# Designing an antibody Fv against Elongin-A

Elongin-A is a subunit of the Elongin complex, which stimulates transcription elongation by RNA polymerase II. The target was a segment of it.

Target sequence: MMRRDQIRAHKRPTPTLVDLCVQKVIHNVRYLGNVGSFDQHMLEQILPHCTADQLMHVEKSTKGRDLSPVTDKLWKKFFEKQFGTNSTDEVIKRMKEKRVSFRWMQLFESLMGK

Starting Fv: VH: QVQLVQSGAEVKKPGSSVKVSCKASGGSIRNLAISWVRQAPGQGLEWMGWIAPRFDDTNYAQKFQGRVIITADESSNTAYMELNSLKSEDTAVYYCAKDLHNSPILLLLPLPGALGIWGQGTMVTVSS VL: DIVLTQTPLSLPVSLGDQASISCRSSQSVKNMFLKTALHWYLQKPGQSPKLLIYKVSNRASGVPDRFSGSGSGTDFTLKISRVEAEDLGVYFCSQNMNGAPTTFGAGTKLELK

Structure prediction before any mutation:
């Protein structure tokens, strides 16, 4: 157990004001747009609750901030759910072989297009 | 818009080789995927192989493996198809065609697309 | 190799007729990213082939809306709602799934009665 902030691993009876705000945002995740003012810890708690369409809207609505440190692993999970493990592994293999790296949002968006 | 212009008609003897060129304009060949397709007189279409220069990918139909060499020269913006050990059955119109792939991401994957833009064709006649 | 069987091989029509061309594949043509890699081309006399429809039902740029593609599994259809003189020629279906060699159907000649 560790924390920069105060986390009581065995006792979680009283949520902080921040925890209550995070839960309210999660309940209303379908209305999220620009999240540029949210710290990374809040984004890590909130954004996993998005659908792919909701997360795409958040990505396009958030200007001036790169969300990929939080969202790239979420896009990989969406990619794998959509296309399966074998297709995901082939993409990883090809990126490694060709020594290129694309964000999973870009890969998902390109292959979901017509 | 990309355009593909091919070299002129050729008459060859059996046992010789032919090298057909396909010059691209309106875009860099590095960012294209080029297929070669032939058509014997009065016959259907036959895919020979494919090149994607950006990722150094080539692929040949098994029927032509060992006889066909597909290359690209980025400095002249030209793709080439060389067919060796020619036989009379190789008499055909040879086409180059560009895949619909519009993105470097899609070129990464070994998935040829539909052939969206075609050269005018090159007649190669093999006769004694 | 995936075999594409086109029917009919010859389709005589009058101008203004509806035309329907069938393509059947010997196996699934759905690629590893769940796109059905089945396409249609028209070759007019003395010309190069021209892409009409890609991935079953998507019209290529500049293709009139009287052309439509449909199908699923192994059975695919190209329809022309009102044949015009410029539509005459040979129609080919094609597939290119999962790094397998691209193959073409034998063609269907659309010609005047």

The site was mostly helical, spanning F79 to K98 and Q106 to L111, with V100, F102, G113 and K114 in loops. Residues are numbered sequentially along each chain. Those marked VH or VL belong to the antibody, and the rest to the target. Nothing was measured in a lab: all structures and outcomes came from computational prediction.

## The K98 edge and CDR-L1

The first mutant combined VH F55->Y in CDR-H2 with VH S103->N in CDR-H3, and per the model it probably boosted affinity. The tyrosine lay against K98 and V100 and kept a backbone hydrogen bond to K98, just as the phenylalanine had. The asparagine, like the serine, only grazed S110. Nearby, VH P104 gained contact with F102 and VH I105 with S110, so the loop may have settled more snugly. Both substitutions were kept.

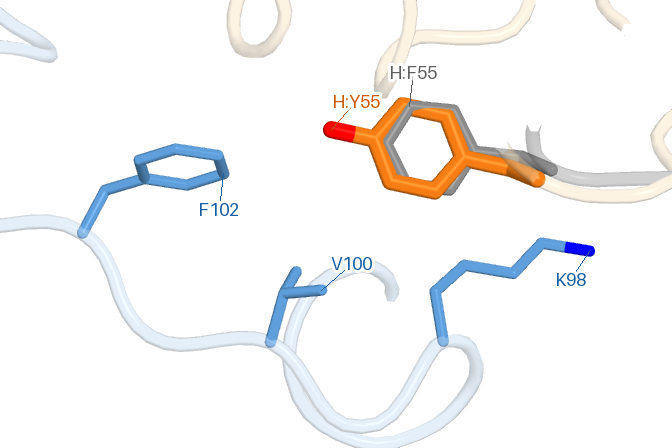
VH F55->Y beside K98, V100 and F102, with the old side chain in gray, the new one in orange and target residues in blue. Here and below, any dashes link polar atoms that lie close in one sampled model; a bond that most other predictions lack is treated as absent in the text.

Adding VH P110->Q and VL K35->H gave a better prediction than the best design so far. The glutamine rested against R94, as the proline had. In CDR-L1, the lysine had hydrogen-bonded to the backbone of M112 and G113, whereas the histidine bonded to the backbone of L111 and also leaned on that residue. A compact polar ring can do both jobs, which may explain the gain, though VH N103 also picked up a hydrogen bond to S110. Both were carried forward.

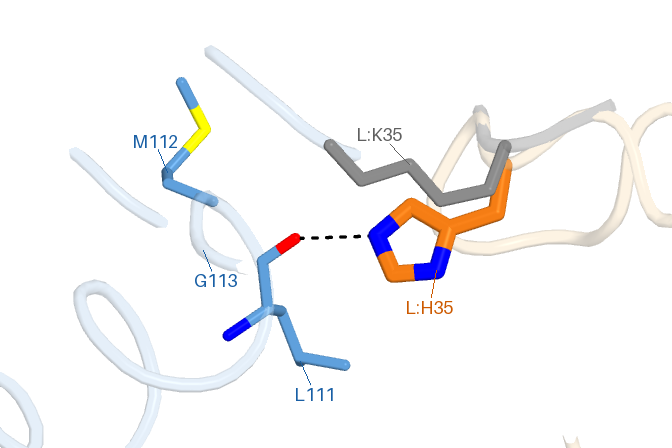
VL K35->H with target residues L111, M112 and G113.

VL M32->R with VL L34->G seemed to help predicted binding. The methionine had touched S87 and E90, with a backbone hydrogen bond to S87. The arginine instead formed a salt bridge with E90, a plausible benefit of matching charges. The glycine gave up the leucine's contact with F83, and VL F33 lost F79 and V91, while VH L109 reached E90 and VL K55 met K114. This became the best design so far.

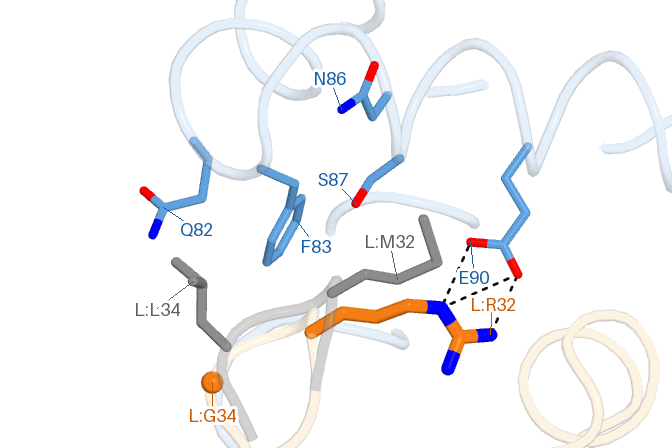
VL M32->R and VL L34->G near Q82, F83, N86, S87 and E90.

## The hydrophobic patches around F102 and L111

The mutant with VH I105->R and VL F33->Y was expected to bind less tightly than the best design so far. The arginine retained the isoleucine's contacts with F102, Q106 and L107 and hydrogen-bonded to S110. The tyrosine added F79 to the phenylalanine's F83, S87 and L111. However, the salt bridge from VL R32 to E90 disappeared, and a charge beside F102 and L107 may have been costly. Neither was kept.

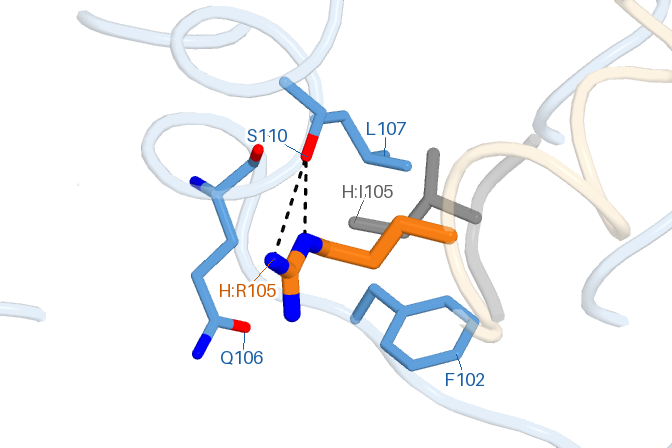
VH I105->R among F102, Q106, L107 and S110.

According to the model, VH I105->S with VL F33->W probably lowered affinity sharply, and the pair was dropped. The small serine hydrogen-bonded to S110 and still touched F102, but no longer reached Q106 or L107, suggesting lost hydrophobic burial. The tryptophan added F79, as tyrosine had, so reaching that residue did not guarantee improvement.

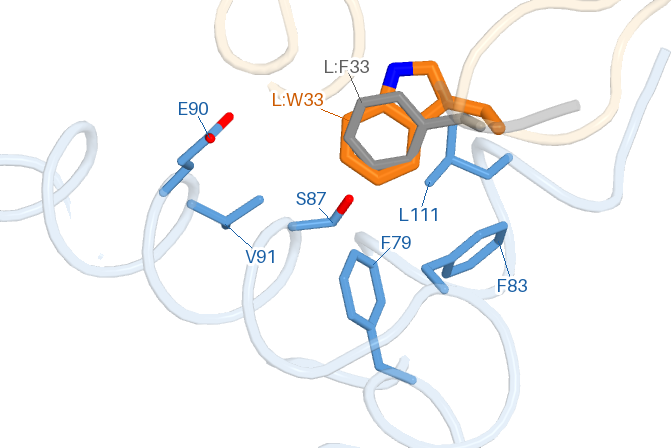
VL F33->W with F79, F83, S87, E90, V91 and L111.

VH Y55->W with VH H101->T came out about equivalent in the prediction. The larger ring preserved the interactions with K98 and V100 and extended to F102, while VH P104 lost its own contact there, perhaps an even trade. Neither residue at VH 101 engaged the target steadily. The best design so far stayed unchanged.

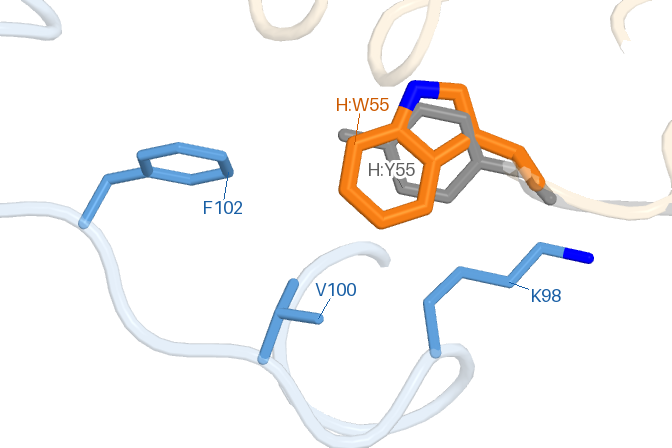
VH Y55->W beside K98, V100 and F102.

VH N103->D with VH I105->L appeared to hurt predicted binding badly and was discarded. The contacts did not explain this: the aspartate still hydrogen-bonded to S110, and the leucine met the same residues as the isoleucine. The new negative charge or the altered branching could have been responsible.

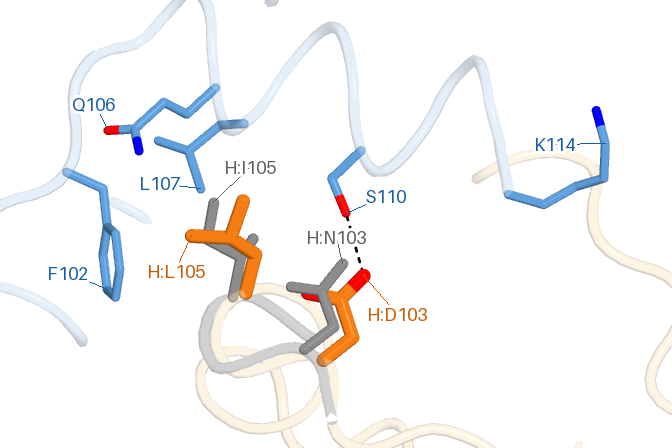
VH N103->D and VH I105->L with F102, Q106, L107, S110 and K114.

The mutant carrying VH L108->M and VL F33->N was predicted to bind more weakly. The methionine held on to R94 and F102 but exchanged K98 and V100 for M95. The asparagine hydrogen-bonded to the backbone of L111 and left F83 and S87, while VL H35 lost its hold on L111. A small polar group was probably a poor replacement for a ring between hydrophobic residues. Neither substitution went forward.

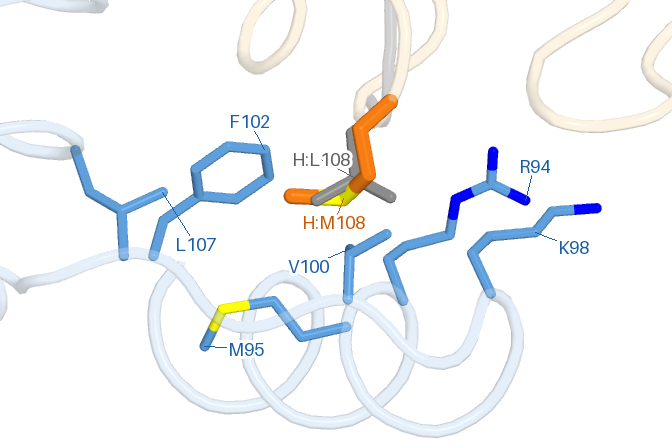
VH L108->M among R94, M95, K98, V100, F102 and L107.

## The flanks at E90 and K114

Per the model, restoring two starting residues through VH Y55->F and VL R32->M probably reduced affinity. The phenylalanine reproduced the tyrosine's contacts. The methionine returned to S87 but could not form a salt bridge, and VH L109 also lost E90. This supported a role for the charge pair without isolating it, and the tyrosine and arginine stayed.

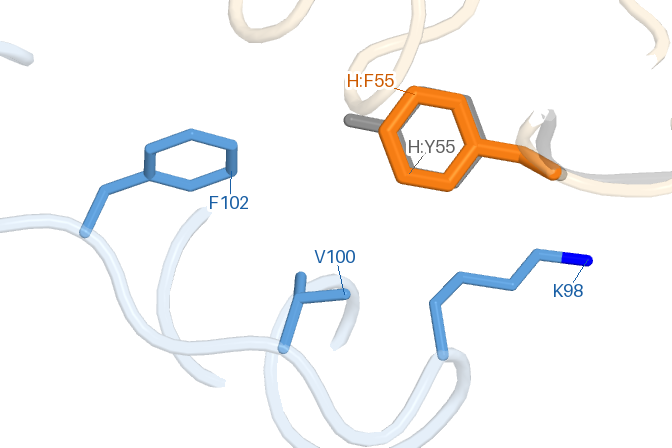
VH Y55->F beside K98, V100 and F102.

VH L106->I with VL H35->L gave a worse prediction than the best design so far and was set aside. Either residue at VH 106 only brushed S110 and L111. The leucine at VL 35 still touched K114, but its side chain could not hydrogen-bond, and the histidine's links to L111 were gone. That seemed the likelier cause, although VL K55 also lost its packing against K114.

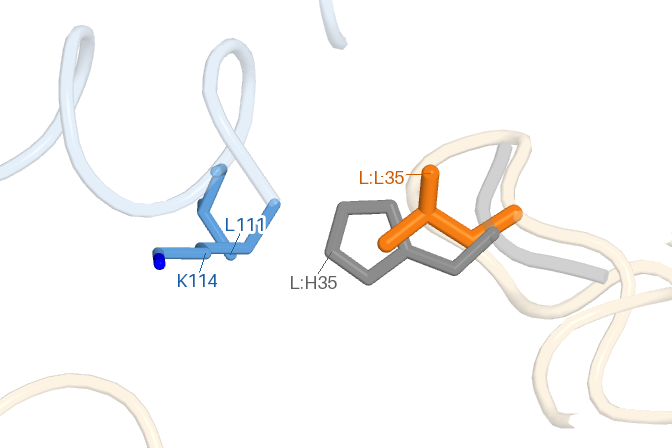
VL H35->L with L111 and K114.

## CDR-H3 and its neighbouring loops

VH I105->W with VH L108->Q seemed to do serious harm to predicted binding and was not kept. The model could not place this mutant with confidence, so no new contacts could be read. The isoleucine and leucine had both sat against F102, and a bulky ring plus a polar amide may have disrupted that shared patch.

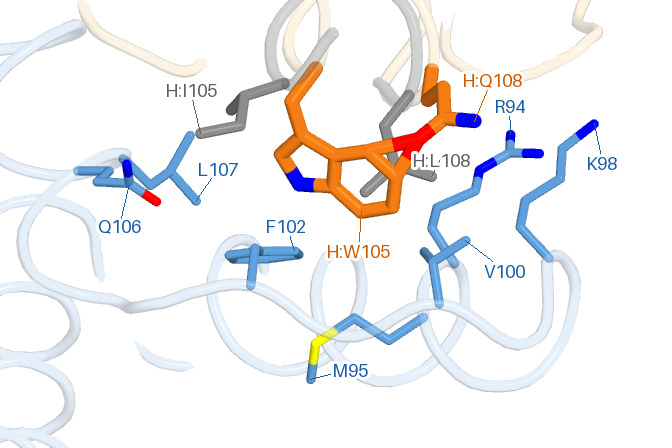
VH I105->W and VH L108->Q with R94, M95, K98, V100, F102, Q106 and L107.

The mutant with VH L109->Y and VL F33->H was expected to bind far less tightly and was rejected. The tyrosine kept V91 and L111, lost E90, and gained L107, including a hydrogen bond to its backbone. The histidine kept F83 and L111 but left S87. VH L108 also lost K98 and V100, and the E90 salt bridge broke, suggesting that the disturbance spread across the site.

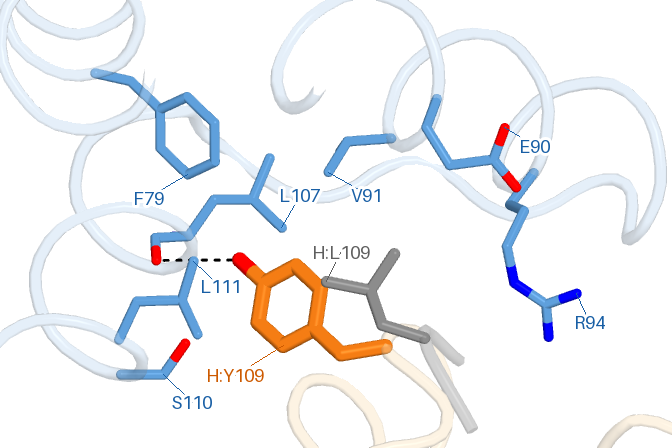
VH L109->Y among F79, E90, V91, R94, L107, S110 and L111.

According to the model, VH P104->R with VH L108->T probably cut affinity steeply, so neither was retained. The arginine touched F102 as the proline had, but lacked the ring that restrains a loop's backbone. The shorter threonine kept K98 and F102 while losing V100 and R94, including the backbone hydrogen bond. VH Y55 lost V100 too. A looser loop and a less filled patch were both plausible causes.

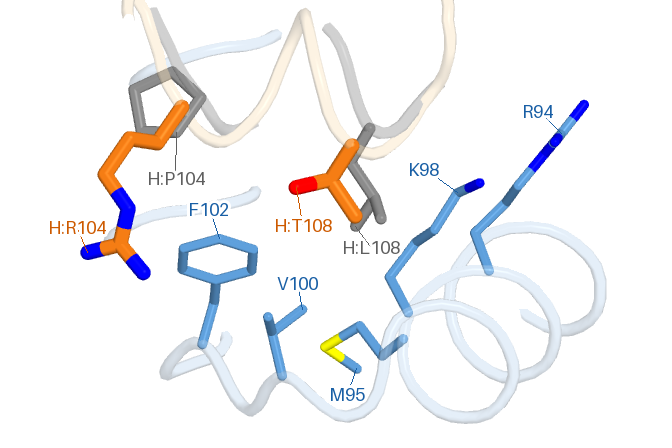
VH P104->R and VH L108->T with R94, M95, K98, V100 and F102.

VH Y55->K with VL H35->V gave a far worse prediction and was dropped. Neither new residue made steady contact, removing the tyrosine's grip on K98 and V100 and the histidine's on L111 and K114. R94 also lost its salt bridge with VH D57 and its hydrogen bond with VH L108. The lysine may have been repelled by R94 and K98, while the valine side chain offered no hydrogen bond.

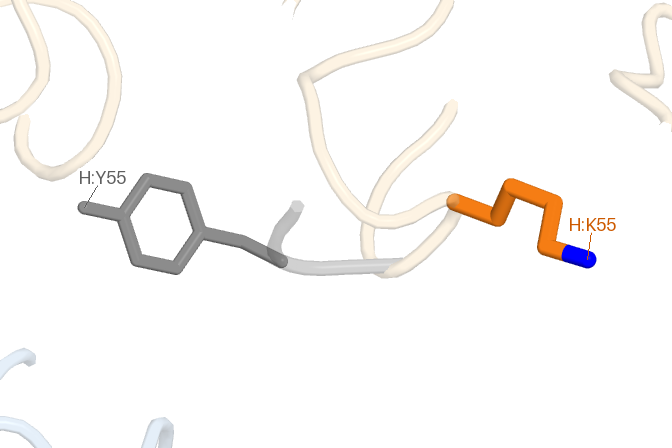
VH Y55->K, with the old binder laid onto the new pose and no target residue close enough to be drawn.

## What Elongin-A wants from a binder

The best design overall was the third mutant, carrying VH F55->Y, VH S103->N, VH P110->Q, VL M32->R, VL L34->G and VL K35->H. It was predicted to be far better than the start, with a confidently modelled interface.

Final Fv: VH: QVQLVQSGAEVKKPGSSVKVSCKASGGSIRNLAISWVRQAPGQGLEWMGWIAPRYDDTNYAQKFQGRVIITADESSNTAYMELNSLKSEDTAVYYCAKDLHNNPILLLLQLPGALGIWGQGTMVTVSS VL: DIVLTQTPLSLPVSLGDQASISCRSSQSVKNRFGHTALHWYLQKPGQSPKLLIYKVSNRASGVPDRFSGSGSGTDFTLKISRVEAEDLGVYFCSQNMNGAPTTFGAGTKLELK

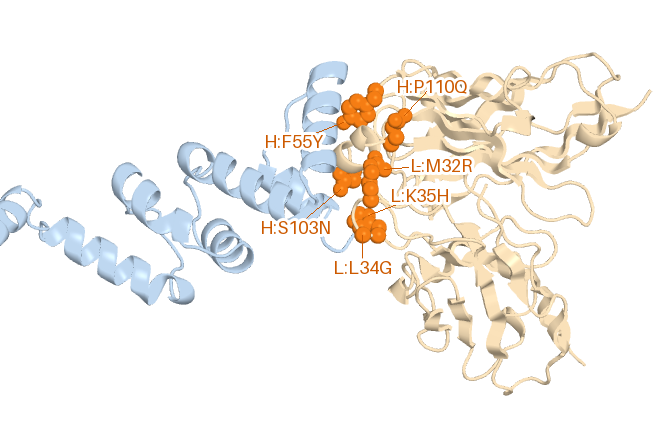
The whole final complex, with the target in pale blue, the binder in pale orange and side chains that differ from the start as orange spheres.

Substitutions came in pairs, so preferences at single positions remain inferences. The predictions favored a hydrophobic centre: VH I105 against F102 and L107, VH L108 against R94, V100 and F102, VH L109 against V91 and L111, and VL F33 between F83 and L111. Every mutant that altered one of these fared worse, even with similar side chains.

Around that centre, they favored an aromatic ring at VH 55 beside K98 and V100, and arginine at VL 32 opposite E90. VH D57, never varied, paired its negative charge with R94 and K98. Hydrogen bonds came from histidine at VL 35, to the L111 backbone, and asparagine at VH 103, to S110.

The predictions argued against resizing the central residues or making them polar, placing lysine at VH 55, or putting an aliphatic side chain at VL 35. New hydrogen bonds did not make up for disturbing the hydrophobic fit.